Designing a minibinder for holo-[acyl-carrier-protein] synthase

The target is holo-[acyl-carrier-protein] synthase from Gammaproteobacteria.

Target sequence: MAIVGLGTDIVEIERISAHVARSGDKLAKRVLTEAEFEIYQQHSQPSRYLAKRFAAKEAAAKALGTGIGRGVSFQHIHIGNTPDGAPTIDFTEGAQQRLTLLNGVVGHISIADEKSYAIATVILESR

Starting binder sequence: SSSFFDYFLKDADDEEIREIFREILRELQKFFSENDGGDAEEFLSLIERELEDIQEIIERVKQ

Computed backbone of the complex, before any changes:
């Protein structure tokens, strides 16, 4: 077992709220997959949900070594939860291709938040 | 020589875990300094929770 990627990102939740206030769902549609967007629309704290996914996907892209771009899109990174509420991360398309190039097989993710900030960290494990 | 780093690293016995924590802490310290005016207690609480989660992940992965 080896760690082949690590990324962390922190975001101020109010920055996300301000973007939503100015531009509606434009950021959310860019960042969230279709399934995530449906959850976002029904969420009791939509800006916080979006901030956590934004931080998570930025951290994931850093762990892949590219950042968002160079074939890696927000749409290729899927953030879910186990039944117990722990976050999960899965990759498709360009992000999966980058993971494979790193000899990675699985991603691990942590997400935490407080009043003002959300942080995410992604660790990529090789076989 | 930062006591901030020493505080969070003191319980990390594994050098690989220490390197991972150090990288995460560096990013967080940079963010905190760039956003001066935040609640330091909030930042410390956030950091402690994140590092606990990361340690659990690494221990699980390494077994």
């Amino acid at each position: 077992m080896a760690i082949v990627g690590l990324g962390t990102d922190i975001v101020e939740i109010e920055r996300i709220s301000a973007h939503v206030a100015r531009s509606g769902d434009k950021l959310a549609k860019r960042v969230l997959t279709e399934a995530e967007f449906e959850i976002y629309q029904q969420h009791s704290q939509p800006s916080r949900y979006l901030a956590k996914r934004f931080a998570a996907k930025e951290a994931a892209a850093k762990a892949l070594g590219t950042g968002i771009g160079r074939g890696v899109s927000f749409q290729h990174i899927h953030i879910g939860n186990t039944p117990d509420g722990a976050p999960t991360i899965d990759f498709t398309e360009g992000a999966q291709q980058r993971l494979t190039l790193l000899n990675g097989v699985v991603g691990h993710i942590s997400i935490a938040d407080e009043k003002s900030y959300a942080i995410a960290t992604v660790i990529l494990e090789s076989r | 020589s930062s006591s901030f780093f020493d505080y969070f690293l003191k319980d990390a016995d594994d050098e690989e875990i220490r390197e991972i924590f150090r990288e995460i802490l560096r990013e967080l310290q940079k963010f905190f300094s760039e956003n001066d005016g935040g609640d330091a207690e909030e930042f410390l609480s956030l950091i402690e929770r994140e590092l606990e989660d990361i340690q659990e992940i690494i221990e699980r992965v390494k077994q």

All structures here, and all verdicts on whether binding rises, falls or holds steady, are computed rather than measured.

Problem: The starting binder receives G37P, in the loop between helices 2 and 3. What does this swap do?

Solution: It is predicted to strengthen binding. Binder Gly37 has no lasting contact with the target, whereas Pro37 makes a backbone hydrogen bond to target Tyr117. Proline restricts a backbone that glycine leaves flexible, so it may hold the loop in a suitable shape. This design becomes the running best.

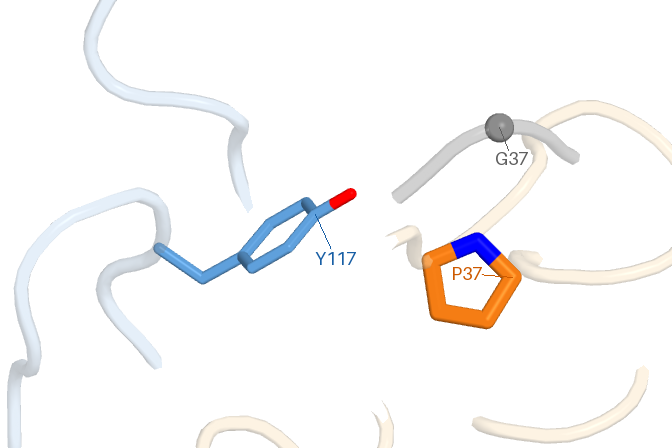
G37P near target Tyr117, with the old binder laid onto the new pose, the old residue in gray, the new in orange and the target in blue. In every panel, a dashed line is a polar contact in that particular model; only those that persist from model to model count as bonds in the text.

Problem: How does the running best respond to F31W in helix 2, together with S45H and V61I in helix 3?

Solution: The combination is expected to enhance affinity. Binder Trp31 lies against target Ile10 and Tyr117, as phenylalanine did, and binder Ile61 keeps valine's contacts with target Met1, His108 and Glu125. Binder His45 preserves serine's hydrogen bond to target Glu114 and also packs against it. Larger side chains may fill the same sites more fully, though no single swap can take the credit. All three are carried forward.

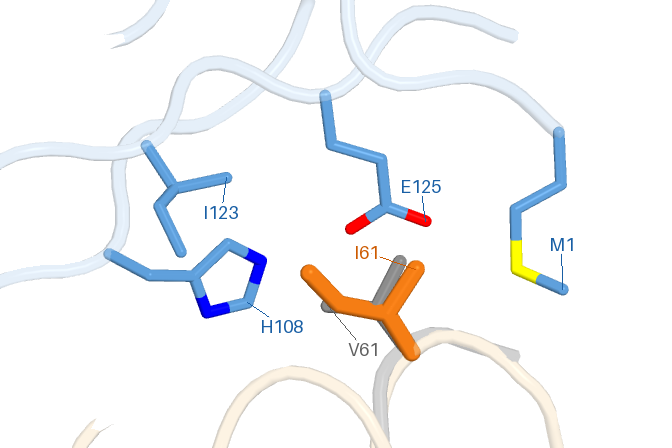
V61I with target Met1, His108, Ile123 and Glu125.

Problem: What follows from shortening an acidic side chain in helix 3 with E50D?

Solution: In this design the swap is predicted to be harmless. Like glutamate, binder Asp50 hydrogen-bonds to target Ser110 and Thr121 and touches Ile119, but it loses the bond to the Thr121 backbone and the packing against Ser110. New contacts may compensate: binder Arg49 meets target Ala112, and binder Asp53 and Ile54 settle against target Ser110. With no clear gain, the running best keeps Glu50.

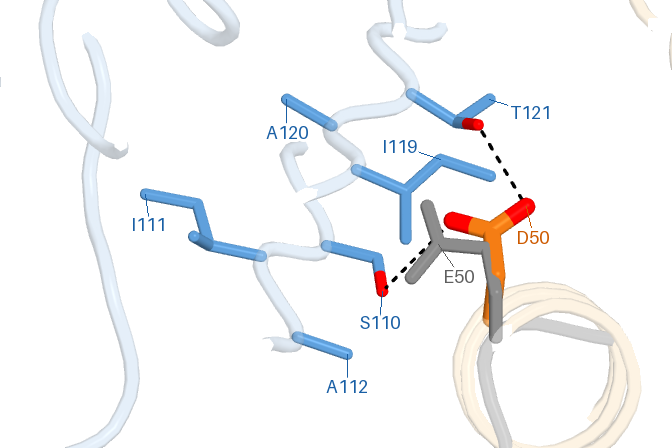
E50D with target Ser110, Ala112, Ile119 and Thr121.

Problem: A design combines D36N in the loop with L46Q and I57S in helix 3. How does it fare?

Solution: Binding is predicted to weaken greatly. The binder cannot be placed reliably, so only the old contacts offer clues. Binder Leu46 sits among target Ala112, Asp113, Glu114, Tyr117 and Ile119, binder Ile57 rests on target His108, and binder Asp36 only grazes target Tyr117. Making two hydrophobic contact residues polar is a likely cause. None of the swaps is kept.

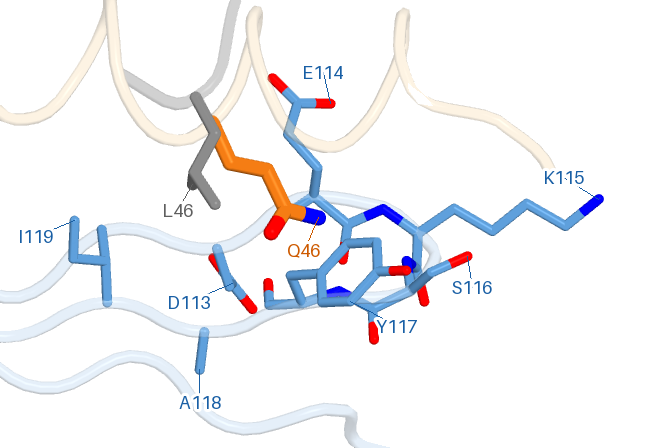
L46Q, laid onto the earlier design's pose, with target Asp113 through Ile119.

Problem: What happens when E42Y, L46W and E50W put three aromatic rings on helix 3?

Solution: Affinity is expected to fall sharply, and the running best stands. Binder Tyr42 touches only target Glu114, giving up glutamate's hydrogen bonds to target Lys115 and Ser116. Binder Trp46 adds target Ala118 to that position's contacts. Binder Trp50 reaches target Thr8 and Ala112 but forfeits the hydrogen bonds to Ser110 and Thr121. Binder Ile24, Leu28 and Phe43 each lose some packing, and binder Glu27 comes near the like-charged target Asp9. The added bulk apparently cannot repay these losses.

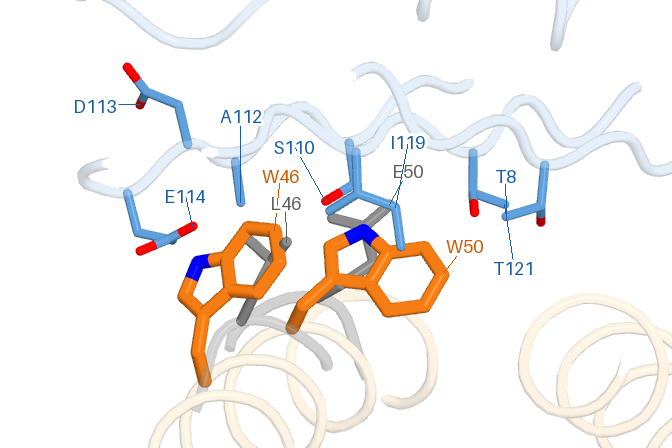
L46W and E50W with target Thr8, Ser110, Ala112, Ile119 and Thr121.

Problem: How do W31F in helix 2 and D53G and K62Q in helix 3 affect the running best?

Solution: Together they are predicted to be harmful and are dropped. Binder Phe31 still meets target Ile10 and Tyr117, and binder position 62 only brushes target Met1 either way. Binder Gly53 loses aspartate's hydrogen bond to target Ser110. Binder Ile24 and Leu28 also lose packing, although binder Glu16 gains contact with target Ile3. The smaller ring, the missing bond and glycine's tendency to loosen helices could each contribute.

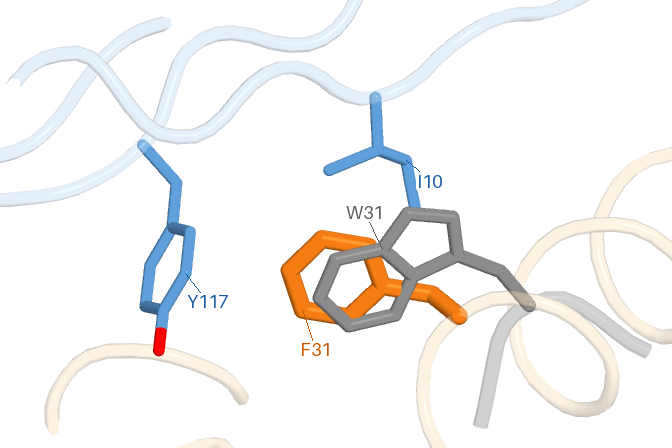
W31F with target Ile10 and Tyr117.

Problem: Helix 3 receives E42R, L46M and I54V. What is the effect?

Solution: These swaps are predicted to strengthen binding, and all three enter the running best. Binder Arg42 trades glutamate's hydrogen bonds to target Lys115 and Ser116 for a salt bridge with target Glu114, while binder His45 loses its hydrogen bond to that residue. Binder Met46 keeps all of leucine's partners and adds target Ala118. The smaller binder Val54 stays on target Thr121 but leaves target Ile123, which binder Ile57 now touches. Binder Asp36 also gains a backbone hydrogen bond to target Tyr117. A positive charge beside an acidic residue and a flexible hydrophobic chain plausibly suit this patch, but their effects cannot be separated.

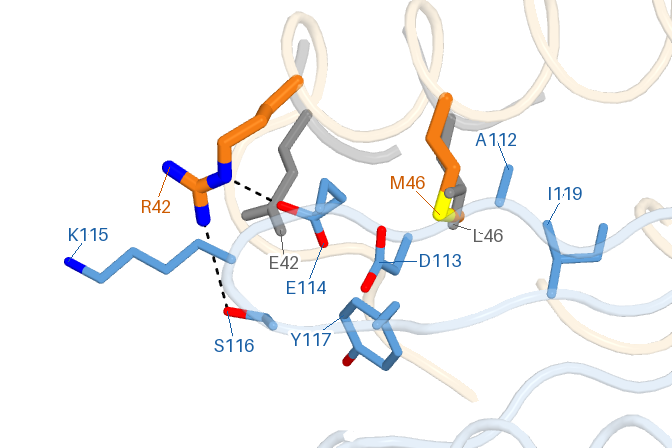
L46M and E42R with target Ala112 through Tyr117 and Ile119.

Problem: What comes of two loop swaps, D11S and D36Q, combined with W31F?

Solution: They are expected to reduce affinity and are not kept. Binder position 11 has no stable target contact in either form, and binder Phe31 retains target Ile10 and Tyr117 as partners. Binder Gln36 merely skims target Tyr117, where Asp36 makes a backbone hydrogen bond. That loss, the smaller ring at position 31, or both may be responsible.

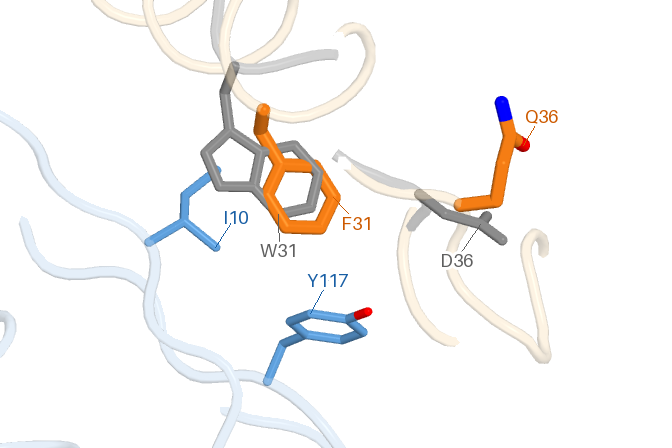
W31F and D36Q with target Ile10 and Tyr117.

Problem: How does a design with the single swap E23F, in helix 2, compare with the running best?

Solution: Its predicted binding is far weaker, so Glu23 stays. Binder Glu23 lies against target Leu6, which might seem a good partner for phenylalanine, yet the new design has no dependable docked position. The ring may be too bulky or the charge may matter, but the contacts do not settle this.

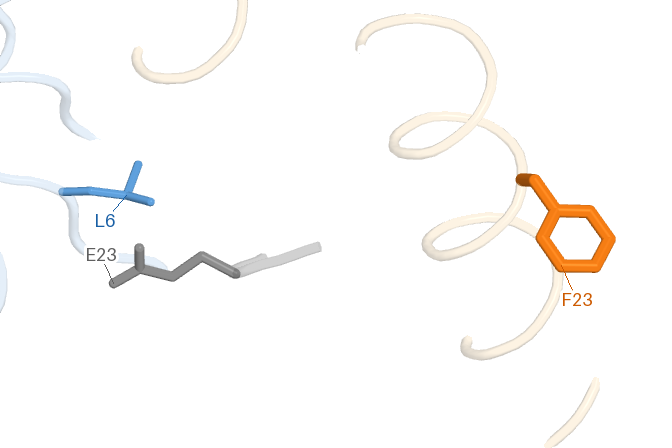
E23F, laid onto the earlier design's pose, with target Leu6.

Problem: What do I24L and L28K in helix 2 do alongside R42Y in helix 3?

Solution: The set is predicted to be very harmful and is discarded. Binder Ile24 and Leu28 rest on target Thr121 and Ile10 respectively, and neither replacement holds a contact. Binder Tyr42 still touches target Glu114 but cannot form the salt bridge. Binder Ile20 also leaves target Leu6, and binder Asp36 loses its hydrogen bond. Lysine's charge is probably a poor match for the hydrophobic target Ile10, though any of the swaps may share the blame.

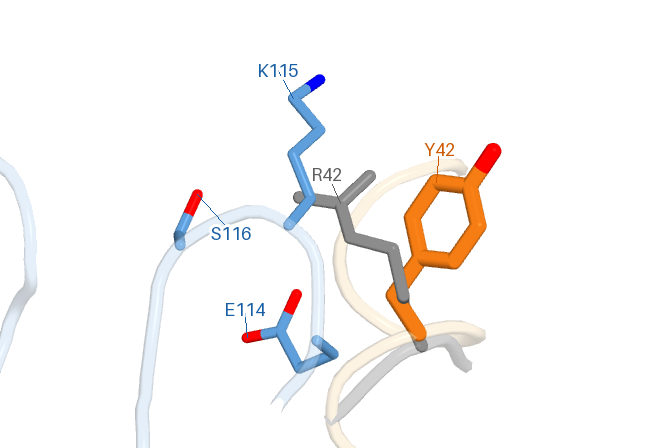
R42Y with target Glu114, Lys115 and Ser116.

Problem: A design carries one swap in each helix: D6E, W31F and K62L. What is the result?

Solution: A large drop in affinity is expected, leaving the running best unchanged. Binder position 6 makes no consistent contact before or after, binder Leu62 only grazes target Met1, and binder Phe31 keeps target Ile10 and Tyr117. Binder Met46 loses target Ala118, but binder Ile24 and Ile58 gain packing, so the contacts do not explain the size of the drop. W31F recurs in designs that fare worse, which suggests a preference for tryptophan without isolating it.

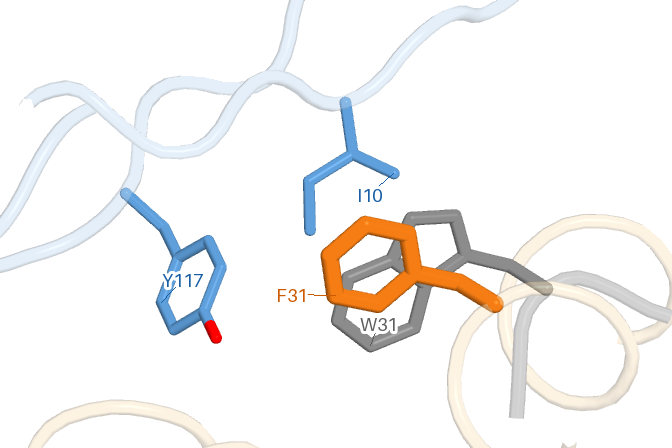
W31F beside target Ile10 and Tyr117.

Problem: What does I24A, in helix 2, do on its own?

Solution: It is predicted to weaken binding greatly and is not adopted. Binder Ile24 packs against target Thr121, whereas Ala24 makes only glancing contact with target Leu6 and Thr8. A new contact between binder Ile58 and target Ile123 does not make up the difference. Isoleucine's bulk probably helps seat helix 2 on the target's strands.

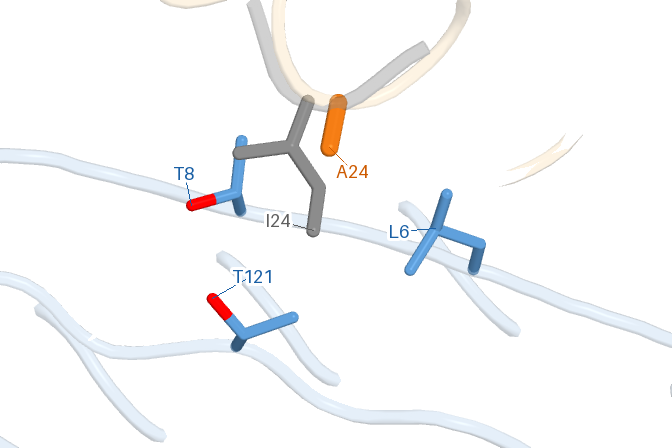
I24A with target Leu6, Thr8 and Thr121.

Problem: How does the binder respond to I24V and L28M in helix 2 with E50D in helix 3?

Solution: Expected affinity is much reduced, and the swaps are set aside. No trustworthy pose emerges to show the new contacts. In the running best, binder Ile24 and Glu50 both meet target Thr121, and binder Leu28 meets target Ile10. Each swap is chemically mild, but shortening two side chains that share a partner may remove too much support.

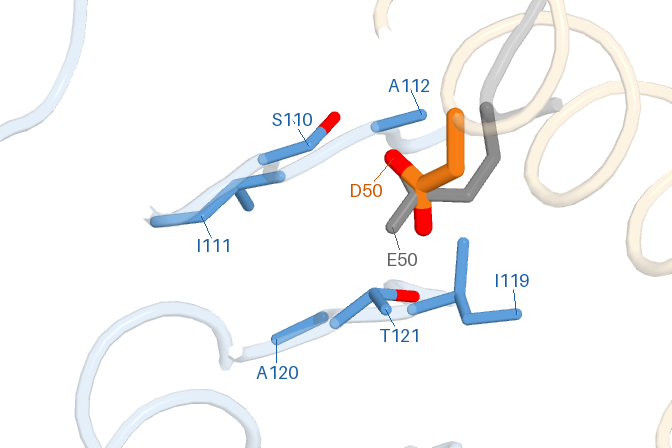
E50D, laid onto the earlier design's pose, with target Ser110, Ile119 and Thr121.

Problem: What is the effect of L28R in helix 2 with F43Y and E50A in helix 3?

Solution: This design is predicted to bind far more weakly and is not kept. Binder Arg28 and Tyr43 preserve contact with target Ile10 and Tyr117 respectively, but binder Ala50 cannot make glutamate's hydrogen bonds to target Ser110 and Thr121. Binder Trp31 loses target Ile10, binder Asp36 loses its bond to target Tyr117, and binder Arg42 approaches the like-charged target Lys115. The missing hydrogen bonds and a charge on a hydrophobic patch are both plausible causes.

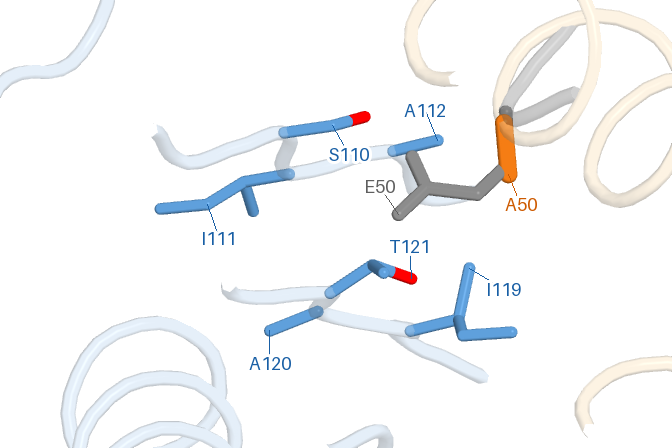
E50A with target Ser110, Ala112, Ile119 and Thr121.

Problem: E50D is made alone in the present running best. What does it do here?

Solution: Here it is predicted to be very harmful, so Glu50 remains. The binder shifts, and its Asp50 holds none of glutamate's contacts with target Ser110, Ile119 and Thr121. Binder Arg42 loses both its salt bridge to target Glu114 and its contact with target Lys115. The same swap is tolerated before E42R, L46M and I54V arrive, which suggests that those changes leave the binder more dependent on glutamate's reach.

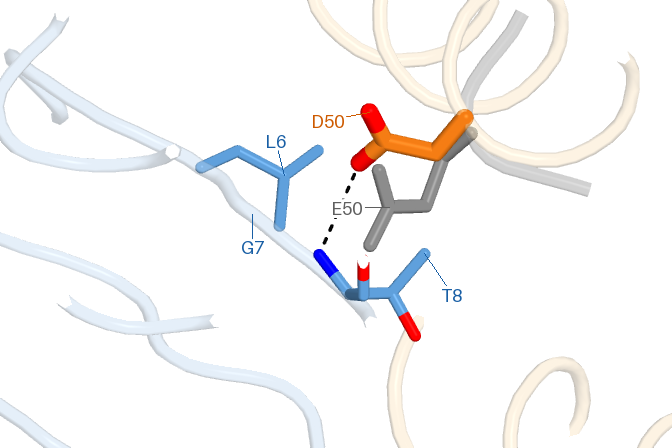
E50D, with the old binder laid onto the new pose, beside target Leu6, Gly7 and Thr8.

Problem: How does a design with F43I, M46K and R49Q, all in helix 3, fare?

Solution: The swaps are expected to reduce affinity steeply, and none is carried forward. The binder's placement becomes uncertain. In the running best, binder Phe43 lies against target Tyr117, binder Arg49 hydrogen-bonds to the backbone of target Asp113, and binder Met46 nestles among target residues including Ala112, Tyr117 and Ile119. Burying lysine's charge there may be costly, as may losing the ring and the arginine.

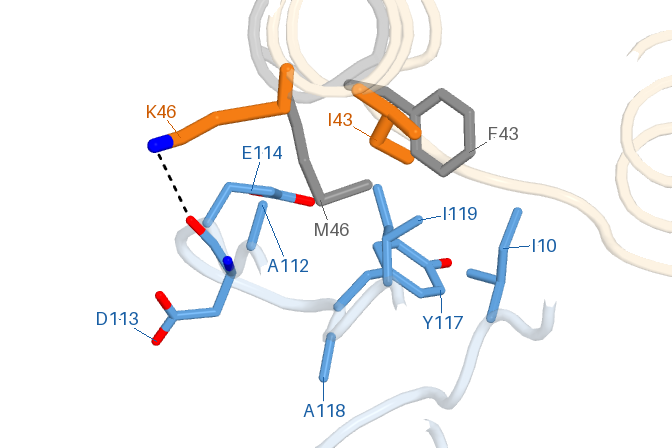
M46K and F43I with target Ile10, Ala112, Tyr117 and Ile119.

Problem: What happens with I20V in helix 2?

Solution: Predicted binding is essentially unchanged. Binder Val20 touches target Leu6 just as isoleucine does, so the extra carbon appears dispensable. The running best retains Ile20.

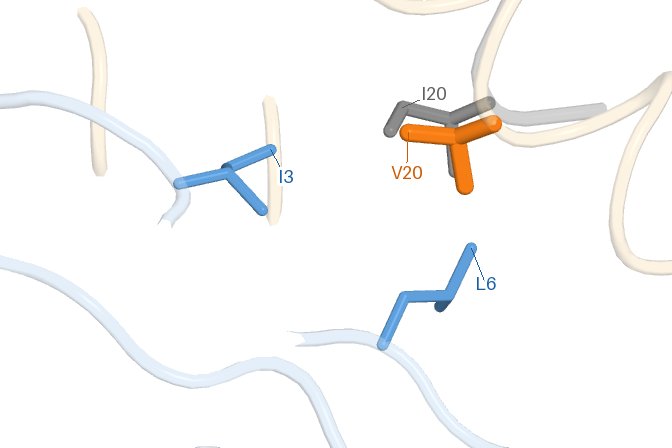
I20V with target Ile3 and Leu6.

The best design overall carries F31W, G37P, E42R, S45H, L46M, I54V and V61I. It is predicted to bind far more strongly than the starting binder, and its interface is modelled with confidence.

Final binder sequence: SSSFFDYFLKDADDEEIREIFREILRELQKWFSENDPGDAERFLHMIERELEDVQEIIERIKQ

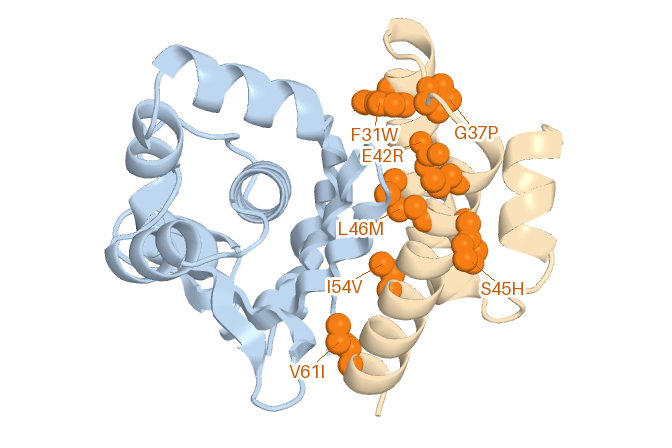
The whole final complex, with the target pale blue, the binder pale orange and the side chains that differ from the start as orange spheres.

The predictions favor a binder that lays two largely hydrophobic helix faces across the target's strands. On helix 2, binder Ile24 supplies bulk against target Thr121, binder Leu28 covers target Ile10, and an aromatic residue at binder position 31, probably best as tryptophan, spans target Ile10 and Tyr117. Beside target Leu6, binder position 20 accepts isoleucine or valine, while position 23 favors glutamate over phenylalanine. In the binder's loop, proline is preferred to glycine at 37, and Asp36 provides a backbone hydrogen bond to target Tyr117.

On helix 3, the predictions favor methionine or leucine at binder position 46, amid target Ala112, Tyr117 and Ile119, and glutamate at 50, long enough to hydrogen-bond to target Ser110 and the Thr121 backbone. Polar support comes from binder Arg42, Arg49 and Asp53, which meet target Glu114, Asp113 and Ser110 respectively. Binder Phe43, Val54, Ile57 and Ile61 extend the hydrophobic face.

The clearest swaps to avoid are I24A, E23F and E50D, each predicted to be very harmful on its own in the final design. Less directly, the combined swaps argue against charge at binder position 28, polar or charged residues at 46, alanine or tryptophan at 50, and glycine at 53.